# Nanobody mutations at the helix-and-strand surface of a peroxiredoxin

The nanobody covered a surface of a betaproteobacterial peroxiredoxin where alanine-rich helices met a neighbouring strand, with several acidic residues among the nonpolar ones. All structures and binding outcomes described here were computed rather than measured.

Target sequence: MTPARGGLALMVWSCGPGDAERAATPFVVAQAAAALDLEVEMLFTARSVHWLLAAQQGTKLGFGSEQLPVRDYLQACADAGVRILACSQALAARGLGRDALASQCAGLGGTVAFVERTQDPRWRALVF

Starting nanobody: QVQLVESGGGLVQAGDSLRVSCAGSGFPFDFLALGWFRQAPGKEREFVASIIAVGKTKYADSVRGRFTISRDNAESMMYLQMNSLKPEDTAVYYCAAHLLFAVLRRSPDDYHYWGQGTQVTVSS

In silico complex, binder last:
């Protein structure tokens, strides 16, 4: 019997507008995990849901002078099979719905689903 | 600032082997996705091969089975071993890198940094 593929669940909550380096770090980890053939989910909540907004796709992330638009990070992760989820409560708190999200976003998610990942022995969870 | 410098080009005969190298500096090499491209006179720059830090690779169909891309992150080096060379392999070979380090890309437009190129000439 072949073991099931391992998974990595990332909660991204602490980075908001103007913190390009902190905001890049969860994308770097997600890309590395996907390259290692892990199943990857990212949940953006609190002020970090900002990075999933369609209107913010040109905003740059990165380390020092080596920065790229967030759309490049999102597209690379989506192309690698990373499921990118926006917290519905965080959107509602901003007066926004699903129609405000970037096309790379796979859908809405929430804290209950994230906690379920932390209880699944095939998954590891990281919080950013 | 990321800098890339190619070396090892030269003139060889058809059927020969040649190894070209790319030395990187100015950024942690294992956080770069890397590629080789080539450009013959009068033609557009074309994809040859790419490699990411975990060792996954892609090759153009025209070189698969003959060329091998590799990297040594500790020494900040990338290599292209070219075997069974043909006159149609004649080109300037360019080292390239992009910041989405875990993603393989084939388009020159996806690469952010480029070397100056090294000439490879294969005579019949």
């Amino acid at each position: 019997m072949t073991p099931a593929r391992g998974g990595l669940a990332l909660m991204v909550w602490s980075c908001g507008p103007g913190d390009a380096e902190r905001a890049a770090t969860p994308f770097v980890v997600a890309q590395a995990a996907a390259a290692l053939d892990l199943e990857v989910e990212m949940l953006f909540t609190a002020r970090s849901v900002h990075w999933l907004l369609a209107a913010q796709q040109g905003t740059k992330l990165g380390f020092g002078s080596e920065q790229l638009p967030v759309r490049d990070y999102l597209q690379a992760c989506a192309d690698a099979g990373v499921r990118i989820l926006a917290c519905s409560q965080a959107l509602a708190a901003r007066g926004l719905g699903r129609d405000a999200l970037a096309s790379q976003c796979a859908g809405l998610g929430g804290t209950v689903a994230f906690v379920e990942r932390t209880q699944d022995p095939r998954w590891r969870a990281l919080v950013f | 600032q990321v800098q890339l410098v190619e070396s090892g080009g030269g003139l060889v005969q058809a059927g020969d082997s040649l190894r070209v190298s790319c030395a990187g500096s100015g950024f942690p090499f294992d956080f770069l996705a890397l590629g080789w491209f080539r450009q013959a006179p009068g033609k557009e720059r074309e994809f040859v091969a790419s490699i990411i830090a975990v060792g996954k690779t892609k090759y153009a169909d025209s070189v698969r089975g003959r060329f091998t891309i590799s990297r040594d992150n500790a020494e900040s080096m990338m290599y292209l071993q070219m075997n069974s060379l043909k006159p149609e392999d004649t080109a300037v070979y360019y080292c390239a890198a992009h910041l989405l380090f875990a993603v393989l890309r084939r388009s020159p437009d996806d690469y952010h940094y480029w070397g100056q190129g090294t000439q490879v000439t294969v005579s019949s």

Numbering runs sequentially along each chain and follows no antibody scheme. Each mutant was compared with the parent sequence, meaning the best design up to that point.

## CDR3 and its neighbours along the target strand

Leu99Trp replaced a CDR3 leucine that rested against target Glu66 and Leu68. There was reason to expect weaker binding, and the parent sequence stayed. The mutant could not be placed reliably on the target, perhaps because the indole was too bulky for the leucine's space.

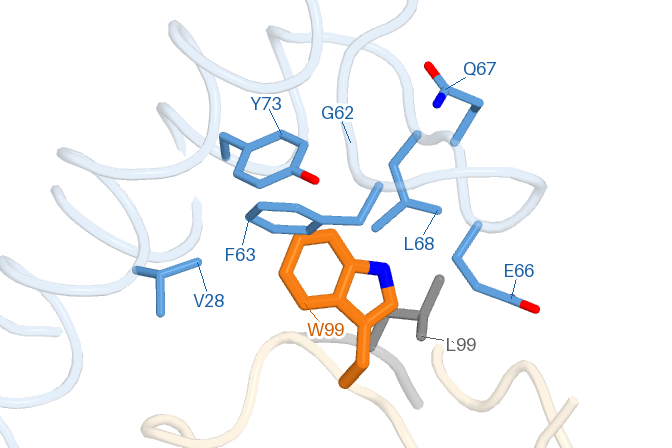
Leu99Trp near target Glu66 and Leu68, with the old side chain gray, the new one orange and target residues blue. The close-ups each come from a single predicted structure, whose polar contacts are dashed; the text follows the consensus of the predictions, so the two can differ.

Phe31Tyr and Leu99Tyr altered the CDR1 contact with target Val28 and the same leucine on the strand. The pair was annotated as reducing predicted affinity and was dropped. No dependable structure emerged; either hydroxyl may have been costly to bury.

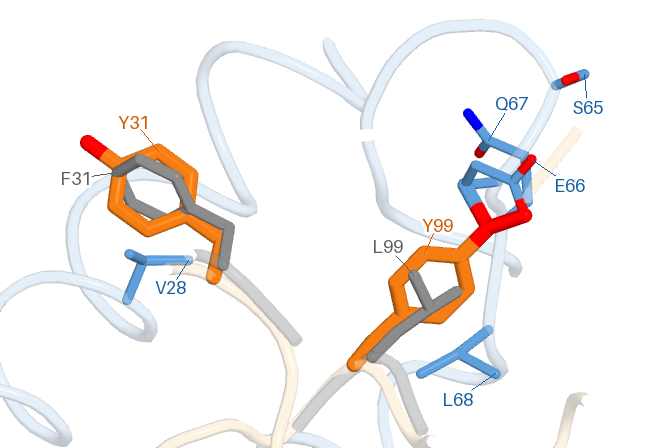
Leu99Tyr and Phe31Tyr with target Val28, Glu66 and Leu68.

Val54Pro changed a CDR2 residue lying on target Ala35 and Leu36, while Leu99Met revisited the strand contact. Adding both was expected to weaken binding, so neither was kept. The binding geometry was uncertain. Proline may have distorted CDR2, or flexible methionine may have fitted less snugly than leucine.

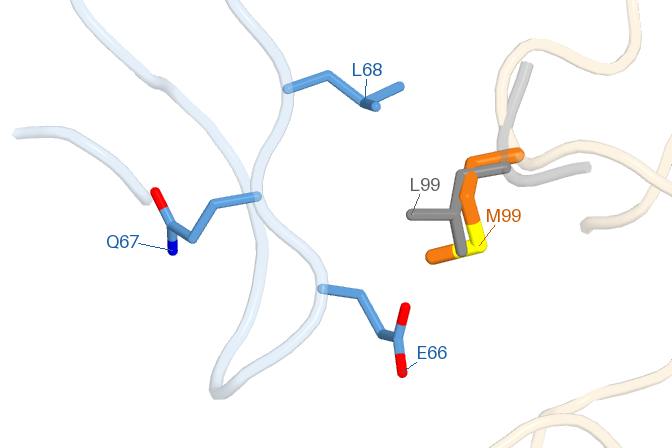
Leu99Met beside target Glu66, Gln67 and Leu68.

Phe31Met replaced the ring on target Val28, and Tyr113His replaced a tyrosine that both leaned on and hydrogen-bonded to target Glu66. With these introduced, the computed verdict was improvement, and the mutant became the parent sequence. Met31 still touched Val28, His113 kept the hydrogen bond, and the backbone of binder Val2 gained another to Glu66. The smaller side chains may have let the binder settle closer, though their contributions were not separated.

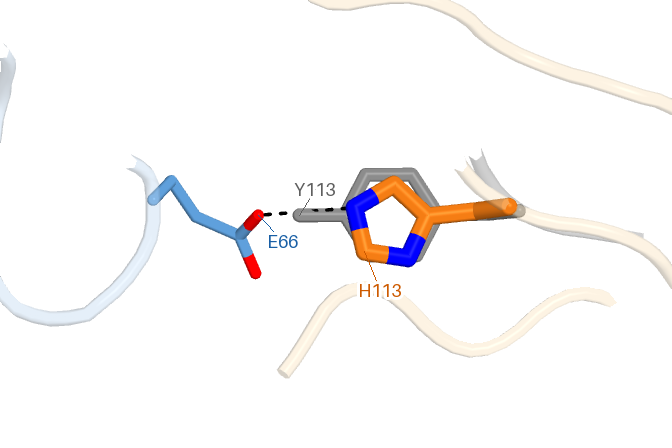
Tyr113His beside target Glu66.

## The loops spanning strand and helices

Ile52Val shortened a residue that only grazed target Ala35, and His112Tyr enlarged one resting on target Leu68. The modelled grip was far looser than before, and both were discarded. Without a trustworthy structure, crowding at Leu68 was only a possible explanation.

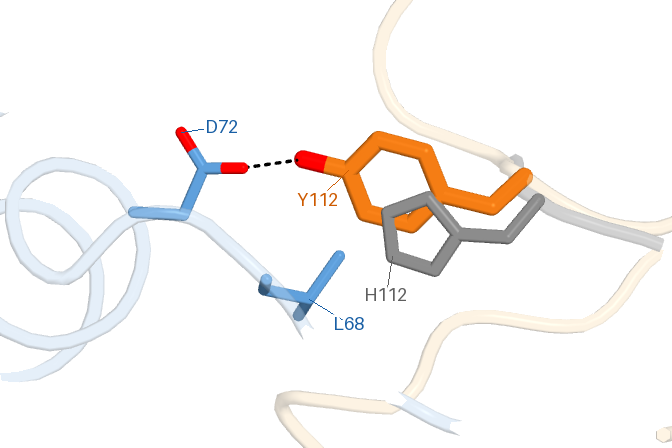
His112Tyr with target Leu68 and Asp72.

Phe27Tyr modified a ring against target Glu66, while Leu100Tyr replaced a leucine nestled among target Leu68, Asp72, Tyr73 and Ala76. The complex was predicted to hold far less tightly than that of the parent sequence, which was retained. No clear binding arrangement was found, possibly because tyrosine overfilled the leucine's pocket.

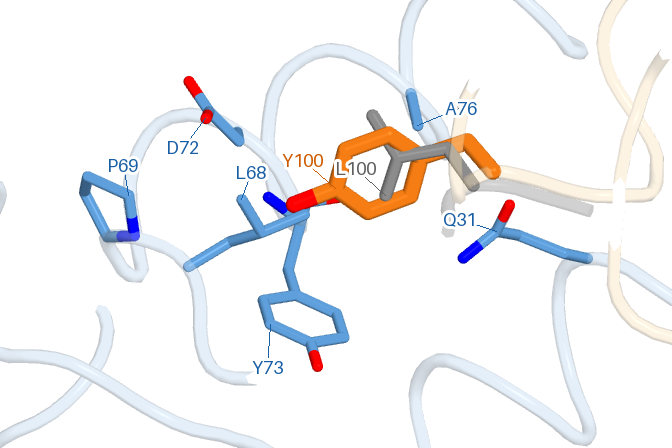
Leu100Tyr among target Leu68, Asp72, Tyr73 and Ala76.

Phe27Tyr was then made alone, again at the contact with target Glu66. There was reason to expect neither stronger nor weaker binding, and it was not adopted here. Tyr27 lay against Glu66 as phenylalanine had, and this tolerance pointed to Leu100Tyr as the main liability in the preceding pair.

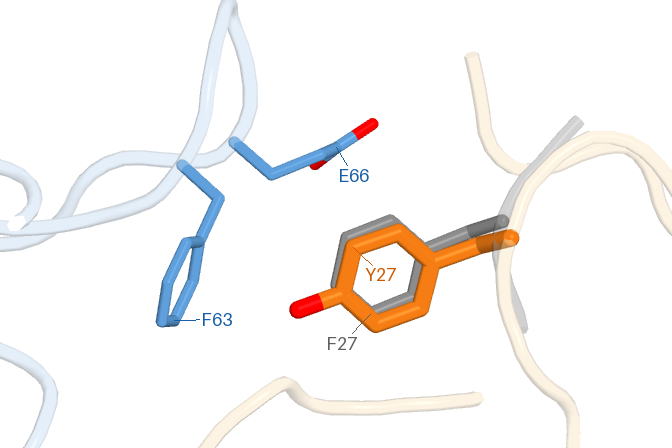
Phe27Tyr beside target Phe63 and Glu66.

Lys56Tyr replaced the lysine salt-bridged to target Asp37, and Phe101Leu replaced the ring covering target Val28, Gln31 and Ala32. The computed annotation was strongly affinity-reducing, and the pair was set aside. The binder's position was unresolved. Losing the positive charge, the broad aromatic face or both could have been responsible.

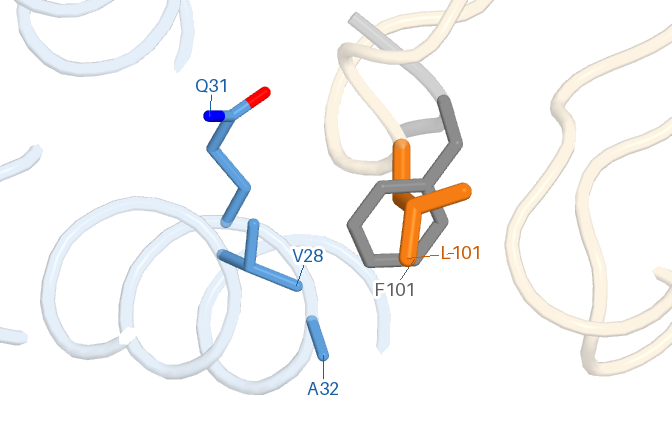
Phe101Leu with target Val28, Gln31 and Ala32.

Leu99Arg put a charge at the contact with target Glu66 and Leu68, and Ala102Ser added a hydroxyl to a residue touching target Gln31. Adding them was expected to make binding much weaker, so the parent sequence stood. No reliable model supported a salt bridge to Glu66. Every mutant lacking Leu99 had fared worse, suggesting a need for its compact nonpolar shape, although only tryptophan was tested alone.

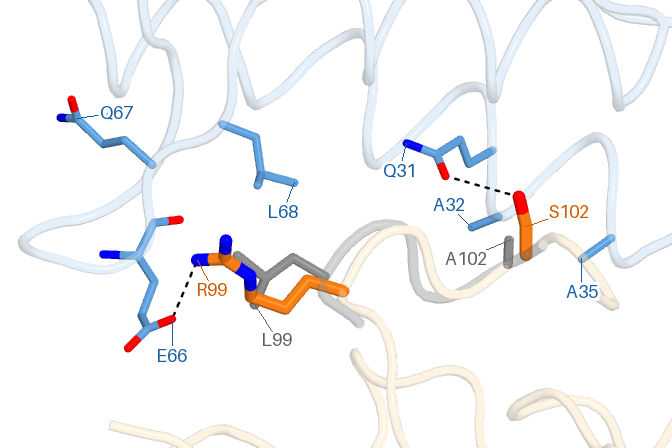
Leu99Arg and Ala102Ser with target Gln31, Glu66 and Leu68.

## CDR3 at the rim of the helical patch

Ile52Ala trimmed the residue skimming target Ala35, while Val103Phe enlarged one touching target Ala76. With both introduced, the predicted verdict was essentially no change, and neither was carried forward. Ala52 made no lasting contact, Phe103 reached target Gln31, Ala76 and Ala80, and binder Val2 settled against target Glu66. The extra contacts may have been worth little, or been offset by the trimming.

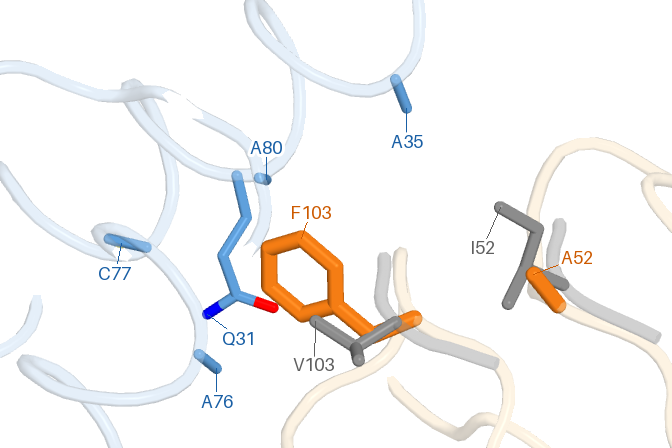
Val103Phe and Ile52Ala with target Gln31, Ala35, Ala76 and Ala80.

Asp110Glu lengthened a CDR3 residue that had no persistent contact with the target. The modelled grip was tighter than before, and this mutant became the parent sequence. Glu110 also stayed off the target, but binder Met31 gained target Phe63, the Ala102 backbone hydrogen-bonded to target Gln31, and Val103 shifted from target Ala76 to Ala80. The benefit was probably indirect, through a change in how the loop sat.

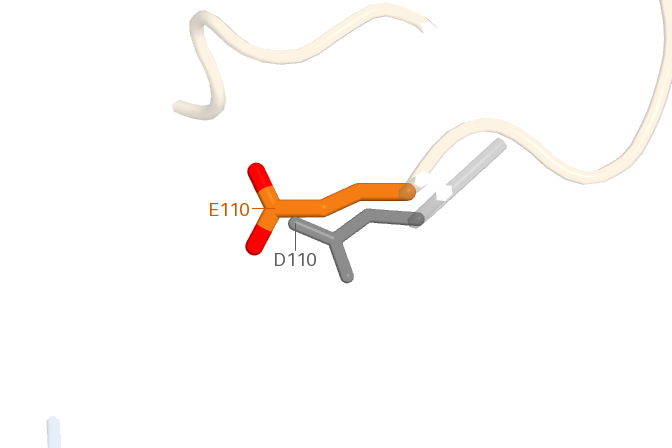
Asp110Glu, with no target residue near enough to be drawn.

Ala102Ser, at the contact with target Gln31, was paired with His112Gln, at the contact with target Leu68. The complex was computed to hold far less tightly than that of the parent sequence, and the pair was dropped. Both contacts survived, and Ser102 added a hydrogen bond to the backbone of target Ala76, so the contacts did not explain the loss.

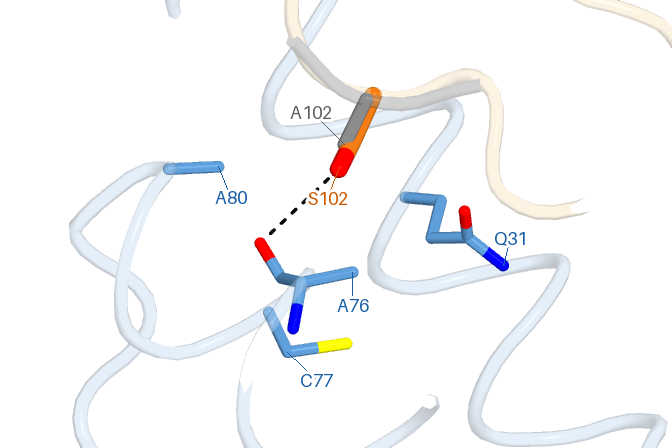
Ala102Ser among target Gln31, Ala76, Cys77 and Ala80.

## CDR1 on the strand, CDR2 and CDR3 on the helices

Phe27Tyr returned to the ring against target Glu66, now with Leu104Pro at a CDR3 position lacking stable target contact. There was reason to expect stronger binding, and both entered the parent sequence. Tyr27 stayed on Glu66, and Pro104 remained off the target. Because Phe27Tyr alone had been neutral in an earlier background, stiffening of CDR3 by proline was a plausible cause.

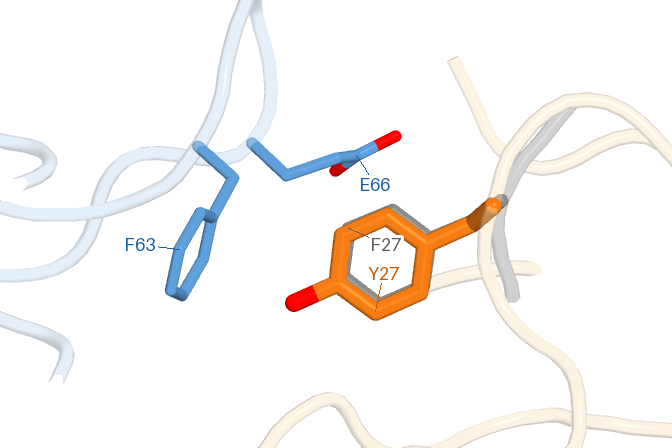
Phe27Tyr with target Phe63 and Glu66.

Pro28Ile changed a CDR1 residue with no regular target partner, and Val103Ala shortened the residue touching target Ala80. The computed annotation was affinity-enhancing, and both were carried forward. Neither new side chain engaged the target consistently, so direct contacts offered no explanation; the loops may have adjusted.

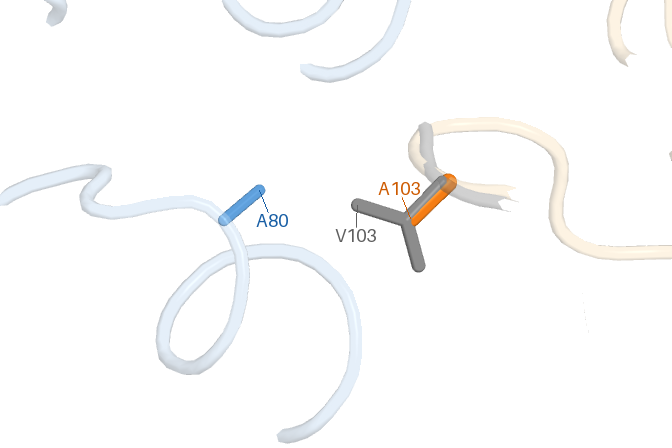
Val103Ala near target Ala80.

Tyr27Leu replaced a ring that by then lay on target Phe63 and Glu66, and Ala102Val enlarged the residue on target Gln31. Adding the pair was predicted to make binding far weaker, and it was not kept. Leu27 lost steady contact, and binder Met31 lost Phe63. Val102 touched target Gln31, Ala34, Ala76 and Ala80, with a backbone hydrogen bond to Gln31. Those contacts may have reflected crowding, or simply failed to compensate for the losses in CDR1.

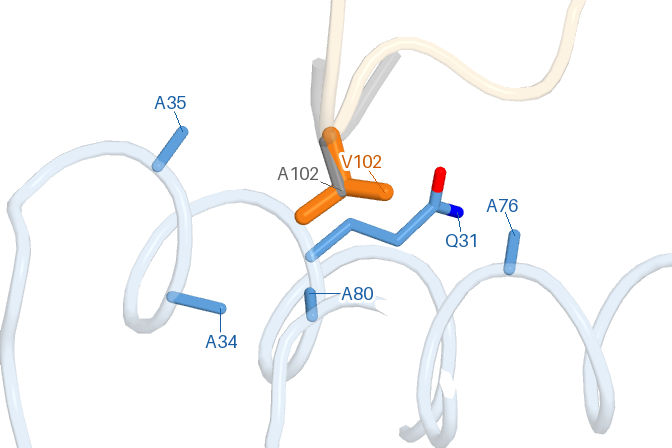
Ala102Val among target Gln31, Ala34, Ala76 and Ala80.

Val54Tyr and Ala102Tyr put rings where valine had met target Ala35 and Leu36 and alanine had met target Gln31. With these introduced, the predicted verdict was severe impairment, leaving the parent sequence in place. No convincing complex was obtained. The helical face probably lacked room for one or both rings.

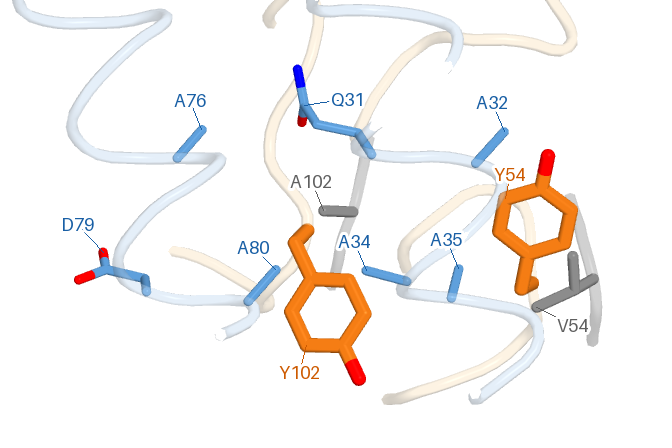
Ala102Tyr and Val54Tyr with target Gln31, Ala35, Ala76 and Ala80.

Tyr27His changed the contact with target Phe63 and Glu66, and Met31Glu the contact with target Val28 and Phe63. The expected grip was far looser than before, and neither was retained. His27 only brushed Glu66, Glu31 scarcely reached Val28, and binder His113 no longer leaned on Glu66. A smaller polar ring and a carboxylate probably suited this nonpolar patch poorly.

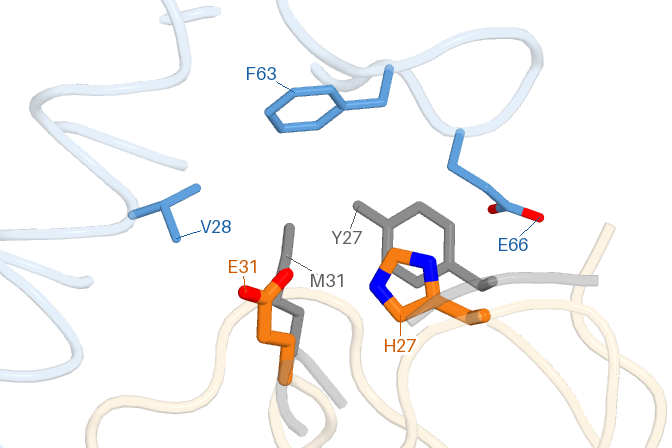
Tyr27His and Met31Glu with target Val28, Phe63 and Glu66.

## The interface as a whole

The best design carried Phe27Tyr, Pro28Ile, Phe31Met, Val103Ala, Leu104Pro, Asp110Glu and Tyr113His. Its interface was modelled with confidence, and its predicted binding was far better than that of the starting nanobody.

Final nanobody: QVQLVESGGGLVQAGDSLRVSCAGSGYIFDMLALGWFRQAPGKEREFVASIIAVGKTKYADSVRGRFTISRDNAESMMYLQMNSLKPEDTAVYYCAAHLLFAAPRRSPDEYHHWGQGTQVTVSS

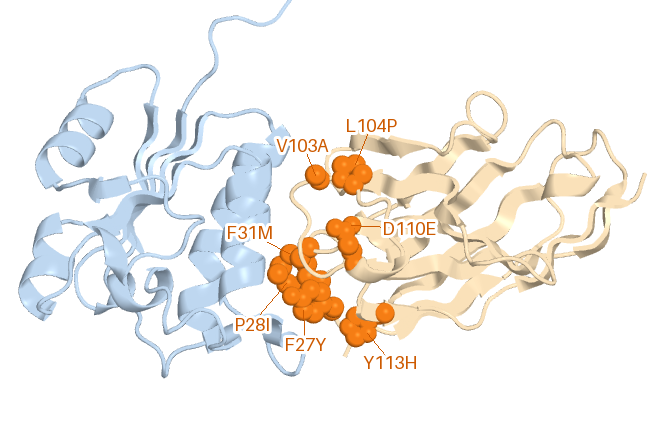
The final complex, with the target pale blue, the binder pale orange and side chains differing from the start as orange spheres.

The predictions favored a closely fitted nonpolar core in CDR3: Leu99 against target Glu66 and Leu68, Leu100 among target Leu68, Tyr73 and Ala76, aromatic Phe101 over target Val28, Gln31 and Ala32, and a small Ala102 beside it. In CDR1, they favored a six-membered aromatic ring at position 27 and nonpolar Met31, together covering target Val28, Phe63 and Glu66. Compact Val54 on target Ala35 and Leu36 and His112 on target Leu68 completed the packing. The target's acids took polar partners: Lys56 for Asp37, and His113 and the Val2 backbone for Glu66.

The predictions disfavored large rings at binder positions 99 and 100, anything larger than alanine at 102, and an acid at 31. Mutants replacing Val54, Lys56, Phe101 or His112 also fared poorly, although most of these warnings rested on paired mutations. Several predicted gains instead accompanied changes at binder positions 28, 103, 104 and 110, which favored preserving the core and varying the loop residues around it.